Target, a Fis family transcriptional regulator from Colwelliaceae (possibly one domain of it): MNKQDKKFEKELIKALTHCCEQFKPEVDGFEWLTHTLNFSNIQQSIRIICVFESNIQLSNAIDKDDLTRMSNALVDCLKQLGITIKKPTQHIIFDSEENCDASHQGNWQQRLSEQYS
Starting binder, a 70-residue minibinder: VVVEVLVTDGDDVHYEEYEVEEEPEGVVLEVETARRDRNGRPPLVLVAVVWLNENGEYQYQYFFKFPKRQ

This is the structural model for those sequences.
């Protein structure tokens, strides 16, 4: 990685840490998130995958508009880093451990590479 | 071989170097960094996973996890 890429990812980690800390007290079932990106085209390639424990909790989060709030916060976070997201549903992804167990036997490395790379 | 991964220490985010053996497949490094808050609660955990891809390039994945509460 070059020096600019290292600096960007450091600022991204810093920003995502703050976002996660805001989500924890407000969003039941939210377990973890991760990001994927290609440094040759950060704007088009960046994805943030937010993972819930179960599909019931994910459905409850939809009903409470928690997913919309998370998406807006993450879009604002990326905007502060100079990344403008035009279609949040293409970049902010919501998933669950239950889905990964059903489709990929709990193998997140495989699921992330197949569906979100 | 030495890889660099981002680690957290409170508000500070910086690169640290780790020596790893080259593996033709699979995870070569998984590191967990955490700082407990002032109340001793389980903190947000940053997990860095590093592996060698088919092109001989090291790949990095960062996970932001909350330890489960009992």
């Amino acid at each position: 990685m070059n020096k600019q890429d290292k600096k960007f990812e450091k600022e991204l980690i810093k920003a995502l840490t703050h976002c996660c800390e805001q989500f924890k007290p407000e969003v039941d079932g939210f377990e973890w998130l991760t990001h994927t990106l290609n440094f040759s085209n950060i704007q088009q390639s960046i994805r943030i995958i937010c993972v819930f424990e179960s599909n019931i909790q994910l459905s409850n989060a939809i009903d409470k508009d928690d997913l919309t709030r998370m998406s807006n916060a993450l879009v604002d976070c990326l905007k502060q880093l100079g990344i403008t997201i035009k279609k949040p549903t293409q970049h902010i992804i919501f998933d669950s451990e239950e889905n990964c167990d059903a489709s990929h036997q709990g193998n997140w490395q495989q699921r992330l590479s197949e569906q979100y790379s | 071989v030495v890889v660099e991964v981002l680690v957290t220490d409170g508000d500070d985010v910086h690169y640290e170097e780790y020596e790893v053996e080259e593996e033709p497949e699979g995870v070569v490094l998984e590191v967990e960094t955490a700082r407990r808050d002032r109340n001793g609660r389980p903190p947000l955990v940053l997990v860095a996973v590093v592996w060698l891809n088919e092109n001989g390039e090291y790949q990095y994945q960062y996970f932001f996890k909350f330890p489960k509460r009992q």

The site on the target combined a helical face with the edge of a strand. The helical face ran from Lys6 through Glu9, Lys10, Ile13, Lys14, Leu16, Thr17, Cys20 and Glu21 to Lys24. Beside it lay the strand residues Glu31 to Thr36, with Met1 and Phe30 in loops and Gln109 and Leu112 contributed by helix. It was therefore a greasy groove bordered by charge, much of it basic. The structures and outcomes described here are all computed, and although they are likely to hold, no experiment has confirmed them.

In the starting model, the binder's first strand placed Glu4 in a salt bridge with the target's Lys6 and Leu6 against Glu9, Lys10 and Ile13. Val13 and Tyr15 on strand 2 covered the same end of the helix, while Leu44 and Leu46 on strand 4 sat over Thr17, Cys20 and Ile13. Strand 5 carried the most contacts: Gln61, Tyr62, Phe63, Phe64 and Lys65 ran along the target's strand, and Phe66 followed in a loop.

The first variant carried V27F, a swap in a binder loop that only grazed the target's Gln109. It scored below the parent, and the starting design was kept. Phe27 did gain contacts, packing on Trp108, Gln109 and Leu112, and the neighboring Gly26 formed backbone hydrogen bonds with Trp108 and Gln109. At the other end of the interface, however, Glu4 lost its salt bridge with Lys6, and Leu6 lost Glu9 and Lys10. The larger aromatic probably cost more there than it earned locally.

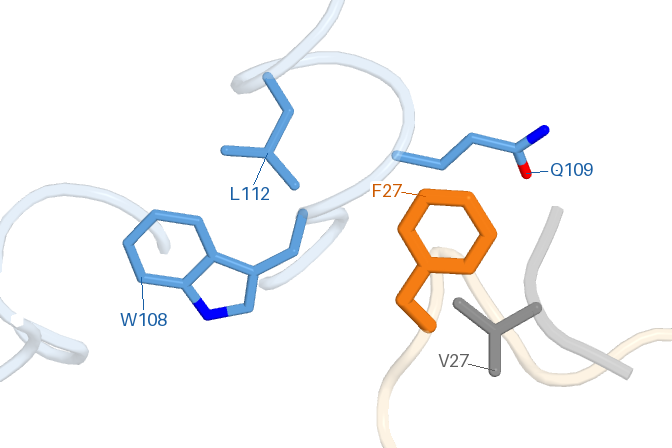
Close-up of V27F, with the old side chain in gray, the new one in orange and the target's Trp108, Gln109 and Leu112 in blue. Each close-up shows one of several predicted models, with close polar atoms joined by dashes; the text follows the consensus of the predictions, so the two can differ.

Next came Y62F/F66W, pairing a strand 5 swap with one in the loop after it. Predicted binding was strongly reduced, and the parent stayed. Tyr62 had packed on the target's Glu9, Ile13 and His35, with its backbone hydrogen bonded to Thr34; Phe66 had packed on Cys20, Lys24 and Phe30. The model could not place the variant reliably. Y62F removes only a hydroxyl and F66W adds bulk, but the pair cannot show which swap did the harm.

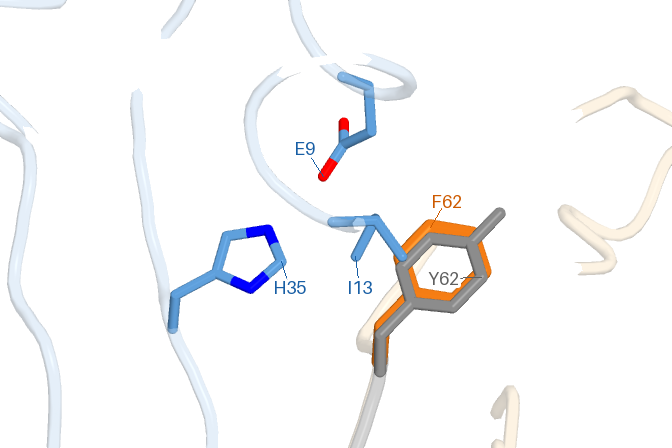
Close-up of Y62F, with the target's Glu9, Ile13 and His35.

F64L changed the middle of strand 5, where Phe64 lay against Ile13, Leu16, Thr17, Cys20 and Leu33 of the target. This variant outperformed the parent in silico and replaced it. Leu64 kept Leu16, Cys20 and Leu33, along with the paired backbone hydrogen bonds to Leu33, but gave up Ile13 and Thr17. Elsewhere, Trp51 gained packing on Gln109 and Val13 lost Lys10. A smaller, still greasy side chain probably suits this part of the groove better than a bulky ring, even with fewer contacts.

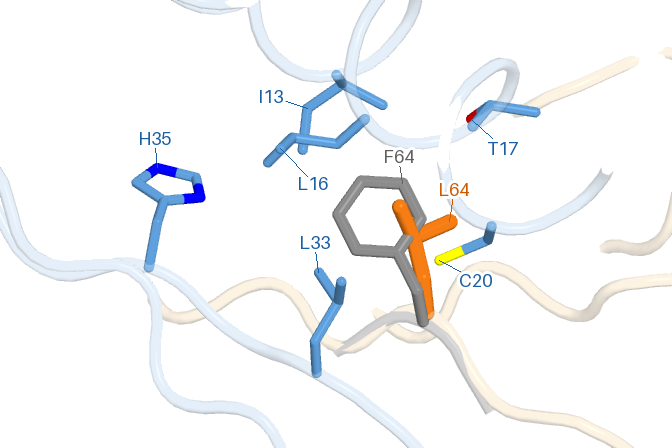
Close-up of F64L, with the target's Ile13, Leu16, Thr17, Cys20, Leu33 and His35.

With Leu64 in place, E4V/L6V altered two contact residues on strand 1. The variant scored far below the parent and was dropped. Glu4 had bridged to the target's Lys6, while Leu6 had covered Glu9, Lys10 and Ile13. Valine has no charge to offer Lys6 and is shorter than leucine, so both swaps may have hurt. No trustworthy pose came out of the model, and the two effects cannot be separated.

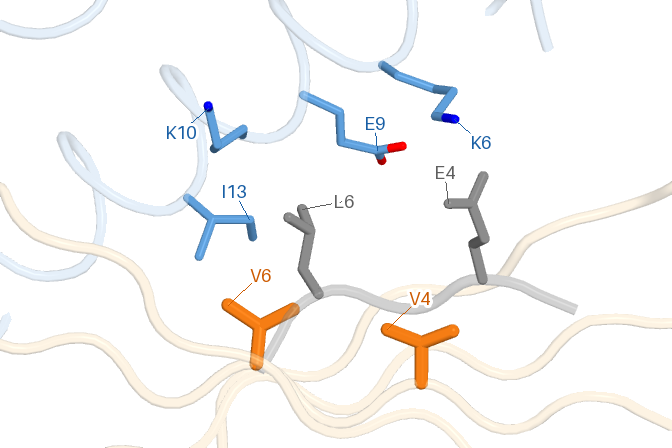
Close-up of L6V and E4V laid onto the earlier design's pose, with the target's Lys6, Glu9, Lys10 and Ile13.

R35H, on strand 3, left predicted binding about unchanged, so the parent was retained. Arg35 had formed a salt bridge with the target's Glu21; His35 of the binder packed on Thr17 instead. That ionic contact was apparently worth little overall, or the new packing made up for it.

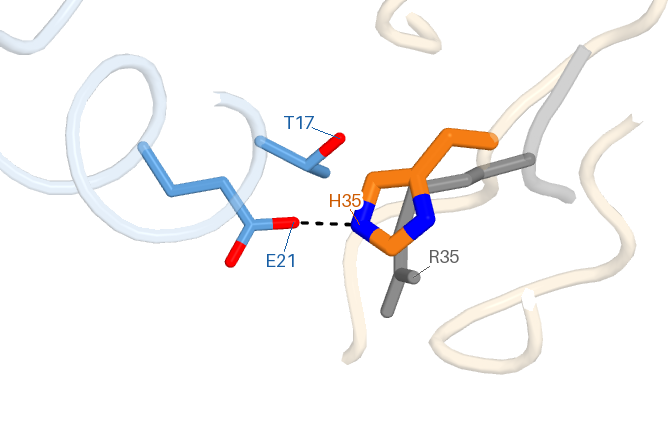
Close-up of R35H, with the target's Thr17 and Glu21.

R35K/K68L returned to that position and added a swap near the binder's C-terminus. It scored level with the parent, which again stayed. Lys35 preserved the positive charge and the salt bridge with Glu21, and also packed on that residue. Lys68 had bridged to the target's Glu31, whereas Leu68 made no lasting contact. The likeliest reading is that the Lys68 bridge added little, though a small gain at one position could have hidden a small loss at the other.

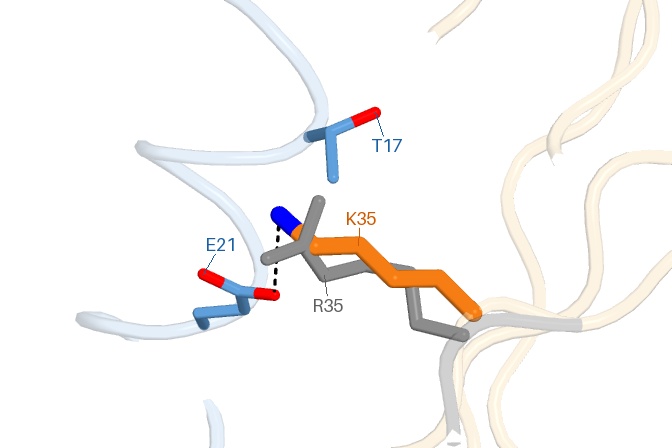
Close-up of R35K, with the target's Thr17 and Glu21.

E4L/L6K placed a greasy residue where the acid had been and a basic one where the leucine had been. The result was a severe drop in predicted binding, and the parent was kept. Neither Leu4 nor Lys6 of the binder held a steady contact with the target. The damage spread to strand 2, where Val13 lost Ile13 and Lys14 and Tyr15 lost its hydrogen bond to the backbone of the target's Lys6. Positive charge close to the target's own Lys6 and Lys10 was probably unwelcome, but the loss of Glu4 may have mattered as much.

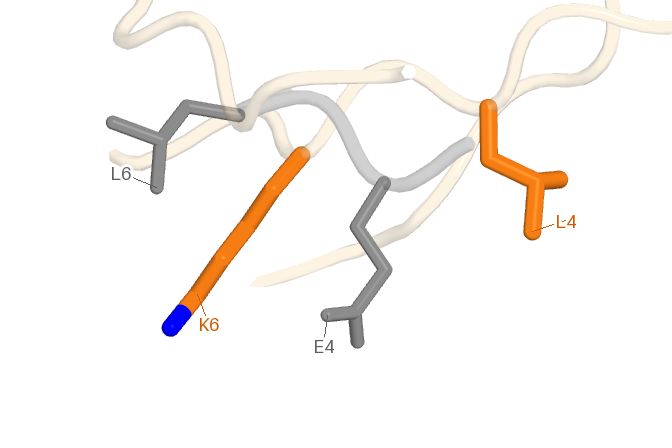
Close-up of L6K and E4L, the old binder laid onto the new pose, with no target residue near enough to be drawn.

P43Y/L64P combined a strand 4 swap with one at the newly installed Leu64. The variant underperformed by a wide margin in silico, leaving the parent in place. Pro43 had made no steady contact, while Leu64 packed on Leu16, Cys20 and Leu33 and paired with Leu33 through its backbone. Proline generally fits poorly within a β-strand, which makes L64P the likelier culprit, but the model gave no dependable pose and P43Y was not tested alone.

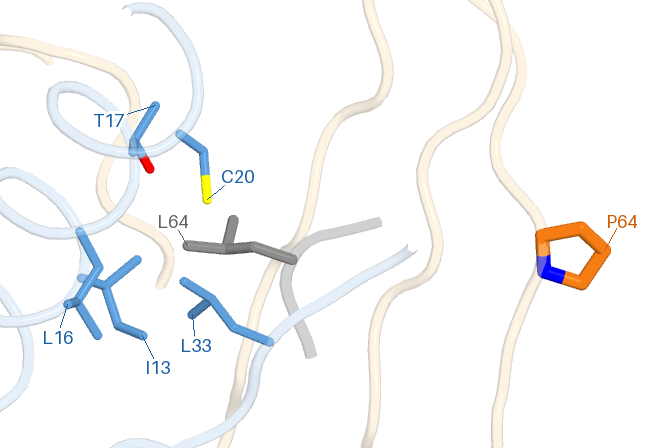
Close-up of L64P laid onto the earlier design's pose, with the target's Ile13, Leu16, Thr17, Cys20 and Leu33.

L6M/Q61L touched strands 1 and 5 together. It fell far below the parent and was not carried forward. Gln61 had hydrogen bonded to Thr34 and to the backbone of His35 on the target, besides packing on Leu112. Leucine cannot make those side-chain hydrogen bonds, a plausible cause of the loss. L6M was the milder change, greasy for greasy, yet its share remains unknown because the predicted pose was unreliable.

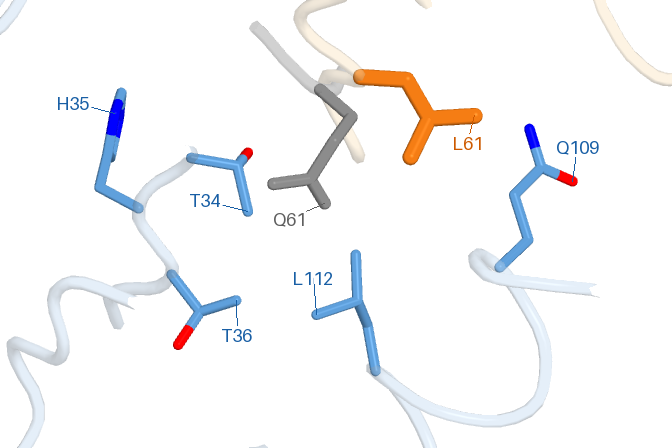
Close-up of Q61L laid onto the earlier design's pose, with the target's Thr34, His35, Thr36, Gln109 and Leu112.

P43L/W51Y changed two strand 4 positions at the margin of the interface. Predicted binding was improved, and this variant became the parent. The contacts do not explain why: Leu43 made only slight contact with the target's Lys24, and Tyr51 touched Gln109 more lightly than Trp51 had. The benefit may lie within the binder itself, and it belongs to the pair rather than to either swap.

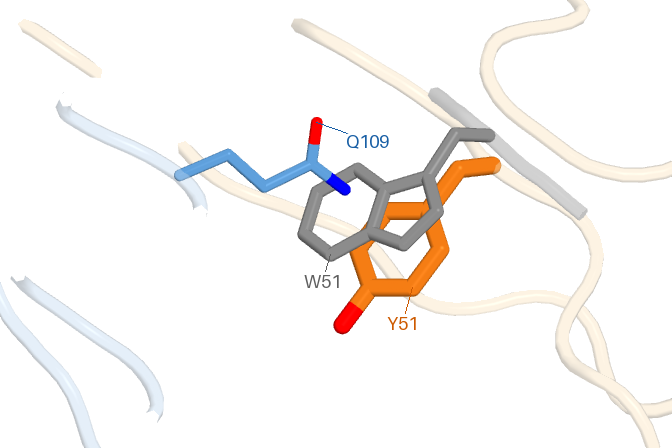
Close-up of W51Y, with the target's Gln109.

T8L/F66L joined a strand 1 swap to one in the loop after strand 5. It scored above the parent and took its place. Thr8 had made no steady contact; Leu8 brushed the target's Thr17. Leu66 let go of Cys20 but kept Lys24, Phe30 and Glu31, as well as the paired backbone hydrogen bonds to Glu31. The backbone of Leu43 also gained a hydrogen bond to Lys24. Position 66 evidently does not need an aromatic ring, though the improvement cannot be assigned to F66L alone.

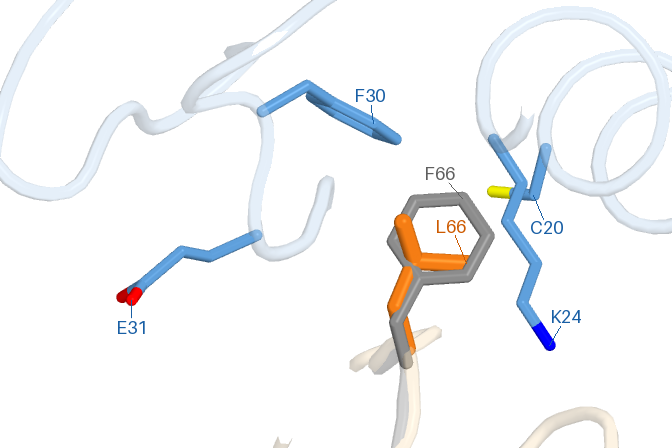
Close-up of F66L, with the target's Cys20, Lys24, Phe30 and Glu31.

L6K/Y62H put polar side chains at two packing positions. Predicted binding was sharply reduced, and the parent held. Leu6 and Tyr62 had both covered the target's Glu9 and Ile13, with Leu6 also reaching Lys10 and Tyr62 reaching His35. Swapping greasy surface for polarity over Ile13 probably weakened the packing. The variant could not be placed with confidence, so the blame stays shared.

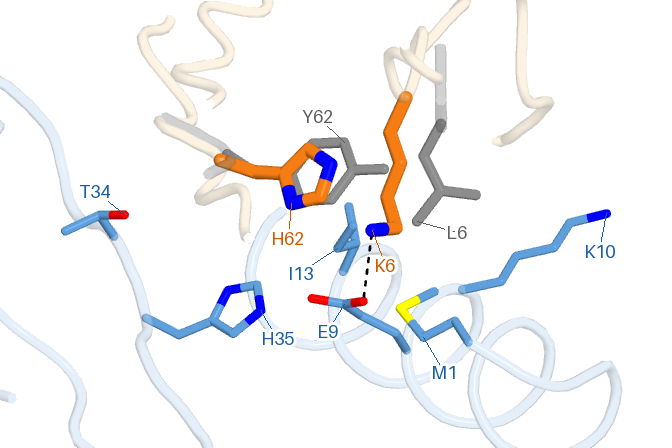
Close-up of Y62H and L6K, with the target's Met1, Glu9, Lys10, Ile13, Thr34 and His35.

L43T/K65R came out even with the parent, which was therefore retained. The contacts barely moved: Thr43 kept the backbone hydrogen bond to the target's Lys24, and Arg65 packed on Trp32 just as Lys65 had. Arginine preserves both the positive charge and a long side chain, which probably explains why it was tolerated.

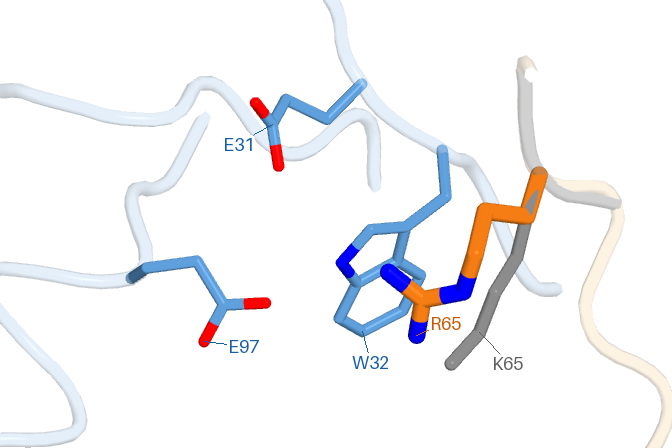
Close-up of K65R, with the target's Glu31, Trp32 and Glu97.

D12M, on strand 2, made no appreciable difference to predicted binding, and the parent stayed. Asp12 had only skimmed the target's Lys14, and Met12 made no steady contact. So slight a touch was probably contributing little.

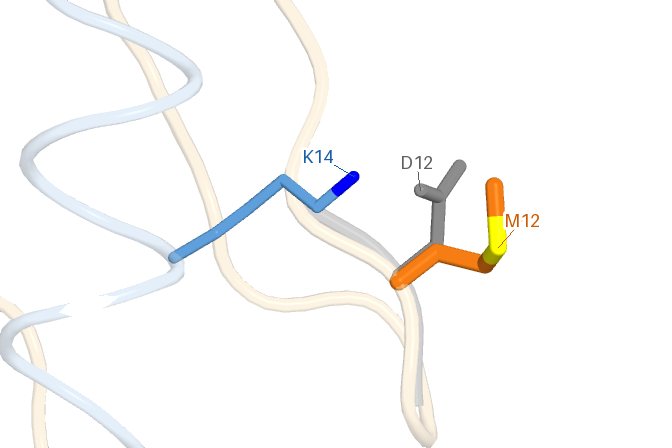
Close-up of D12M, with the target's Lys14.

L64P/K65F altered neighboring residues on strand 5. The variant scored far below the parent and was set aside. Leu64 had its packing and backbone pairing with the target's strand to lose, and Lys65 its packing on Trp32. Proline was again a likely disruption, but K65F also removed a positive charge, and the model offered no firm pose to tell the two apart.

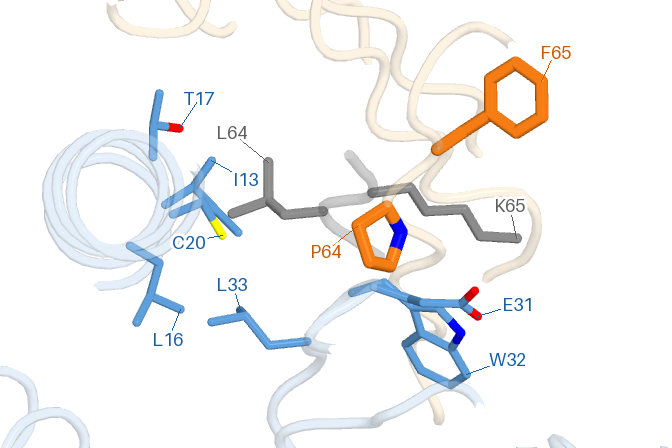
Close-up of L64P and K65F laid onto the earlier design's pose, with the target's Ile13, Leu16, Thr17, Cys20, Glu31, Trp32 and Leu33.

K65L tested that second position alone. Predicted binding was again greatly reduced, and the parent was kept. Leucine is greasy enough to pack on the target's Trp32, yet the model lost confidence in the pose. Since arginine had been tolerated here, the positive charge is probably what matters.

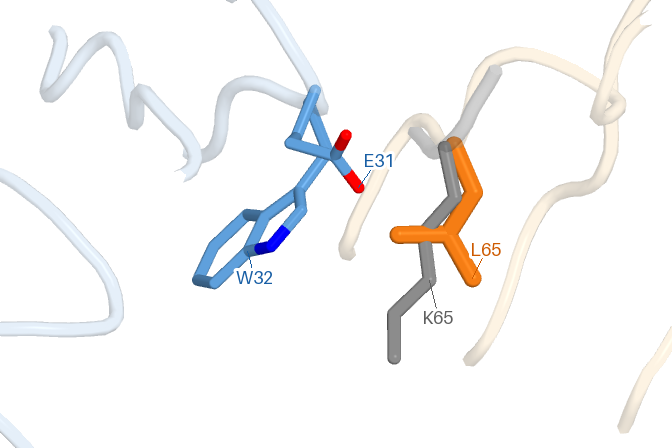
Close-up of K65L, with the target's Glu31 and Trp32.

L6P/Y15F changed two residues covering the start of the target's helix. It matched the parent without surpassing it, so the parent remained. Pro6 kept only Ile13. Phe15 lost the hydrogen bond to the backbone of Lys6 but packed on Met1, Lys6, Glu9 and Lys10. Asp12 gained a salt bridge with Lys14, and Val13 regained Lys10, while Tyr62 lost His35. The added greasy contact from Phe15 may have offset what Pro6 gave up.

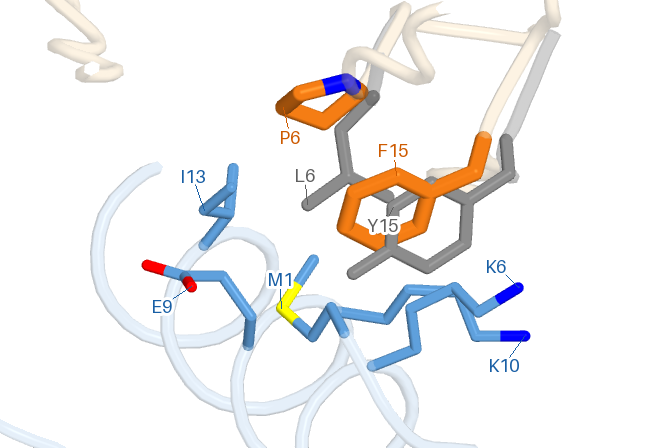
Close-up of Y15F and L6P, with the target's Met1, Lys6, Glu9, Lys10 and Ile13.

The best design overall was thus the T8L/F66L variant, which also carried F64L and P43L/W51Y. Its predicted binding was far better than that of the starting design, with a confidently modelled interface.
Final binder: VVVEVLVLDGDDVHYEEYEVEEEPEGVVLEVETARRDRNGRPLLVLVAVVYLNENGEYQYQYFLKLPKRQ

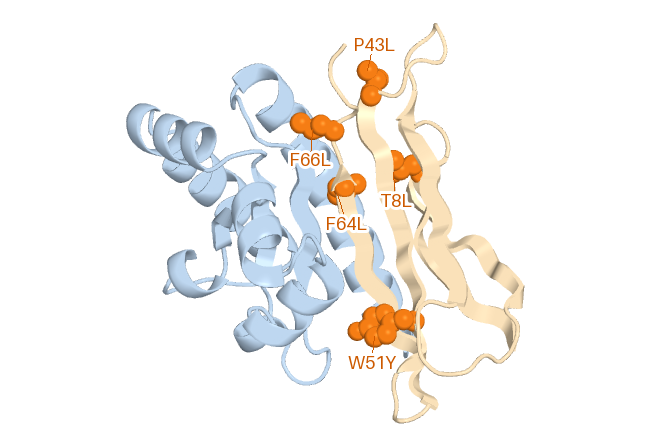
The whole final complex, with the target in pale blue, the binder in pale orange and the side chains that differ from the start as orange spheres.

For this target, the predictions favor a binder whose last strand lies along Glu31 to His35 and whose greasy side chains fill the helical groove. Position 64 carries the clearest lesson: leucine was preferred to phenylalanine, and both variants with proline there failed, though each had a second swap. Position 65 needs a long, positively charged side chain over Trp32; arginine served as well as lysine, while leucine alone was badly penalized. At position 66, leucine is acceptable and may be better than phenylalanine.

Glu4, facing Lys6, and Gln61, facing Thr34 and His35, are best kept, although their replacements were only tested alongside other swaps. The same caution applies to Tyr62. Position 6 favors a greasy residue over Ile13, and lysine there failed in both pairings; proline was tolerated only together with Y15F. Positions 12 and 35 leave room for change. Bulk at position 27 is best avoided, since new contacts there came with losses around Lys6 and Lys10.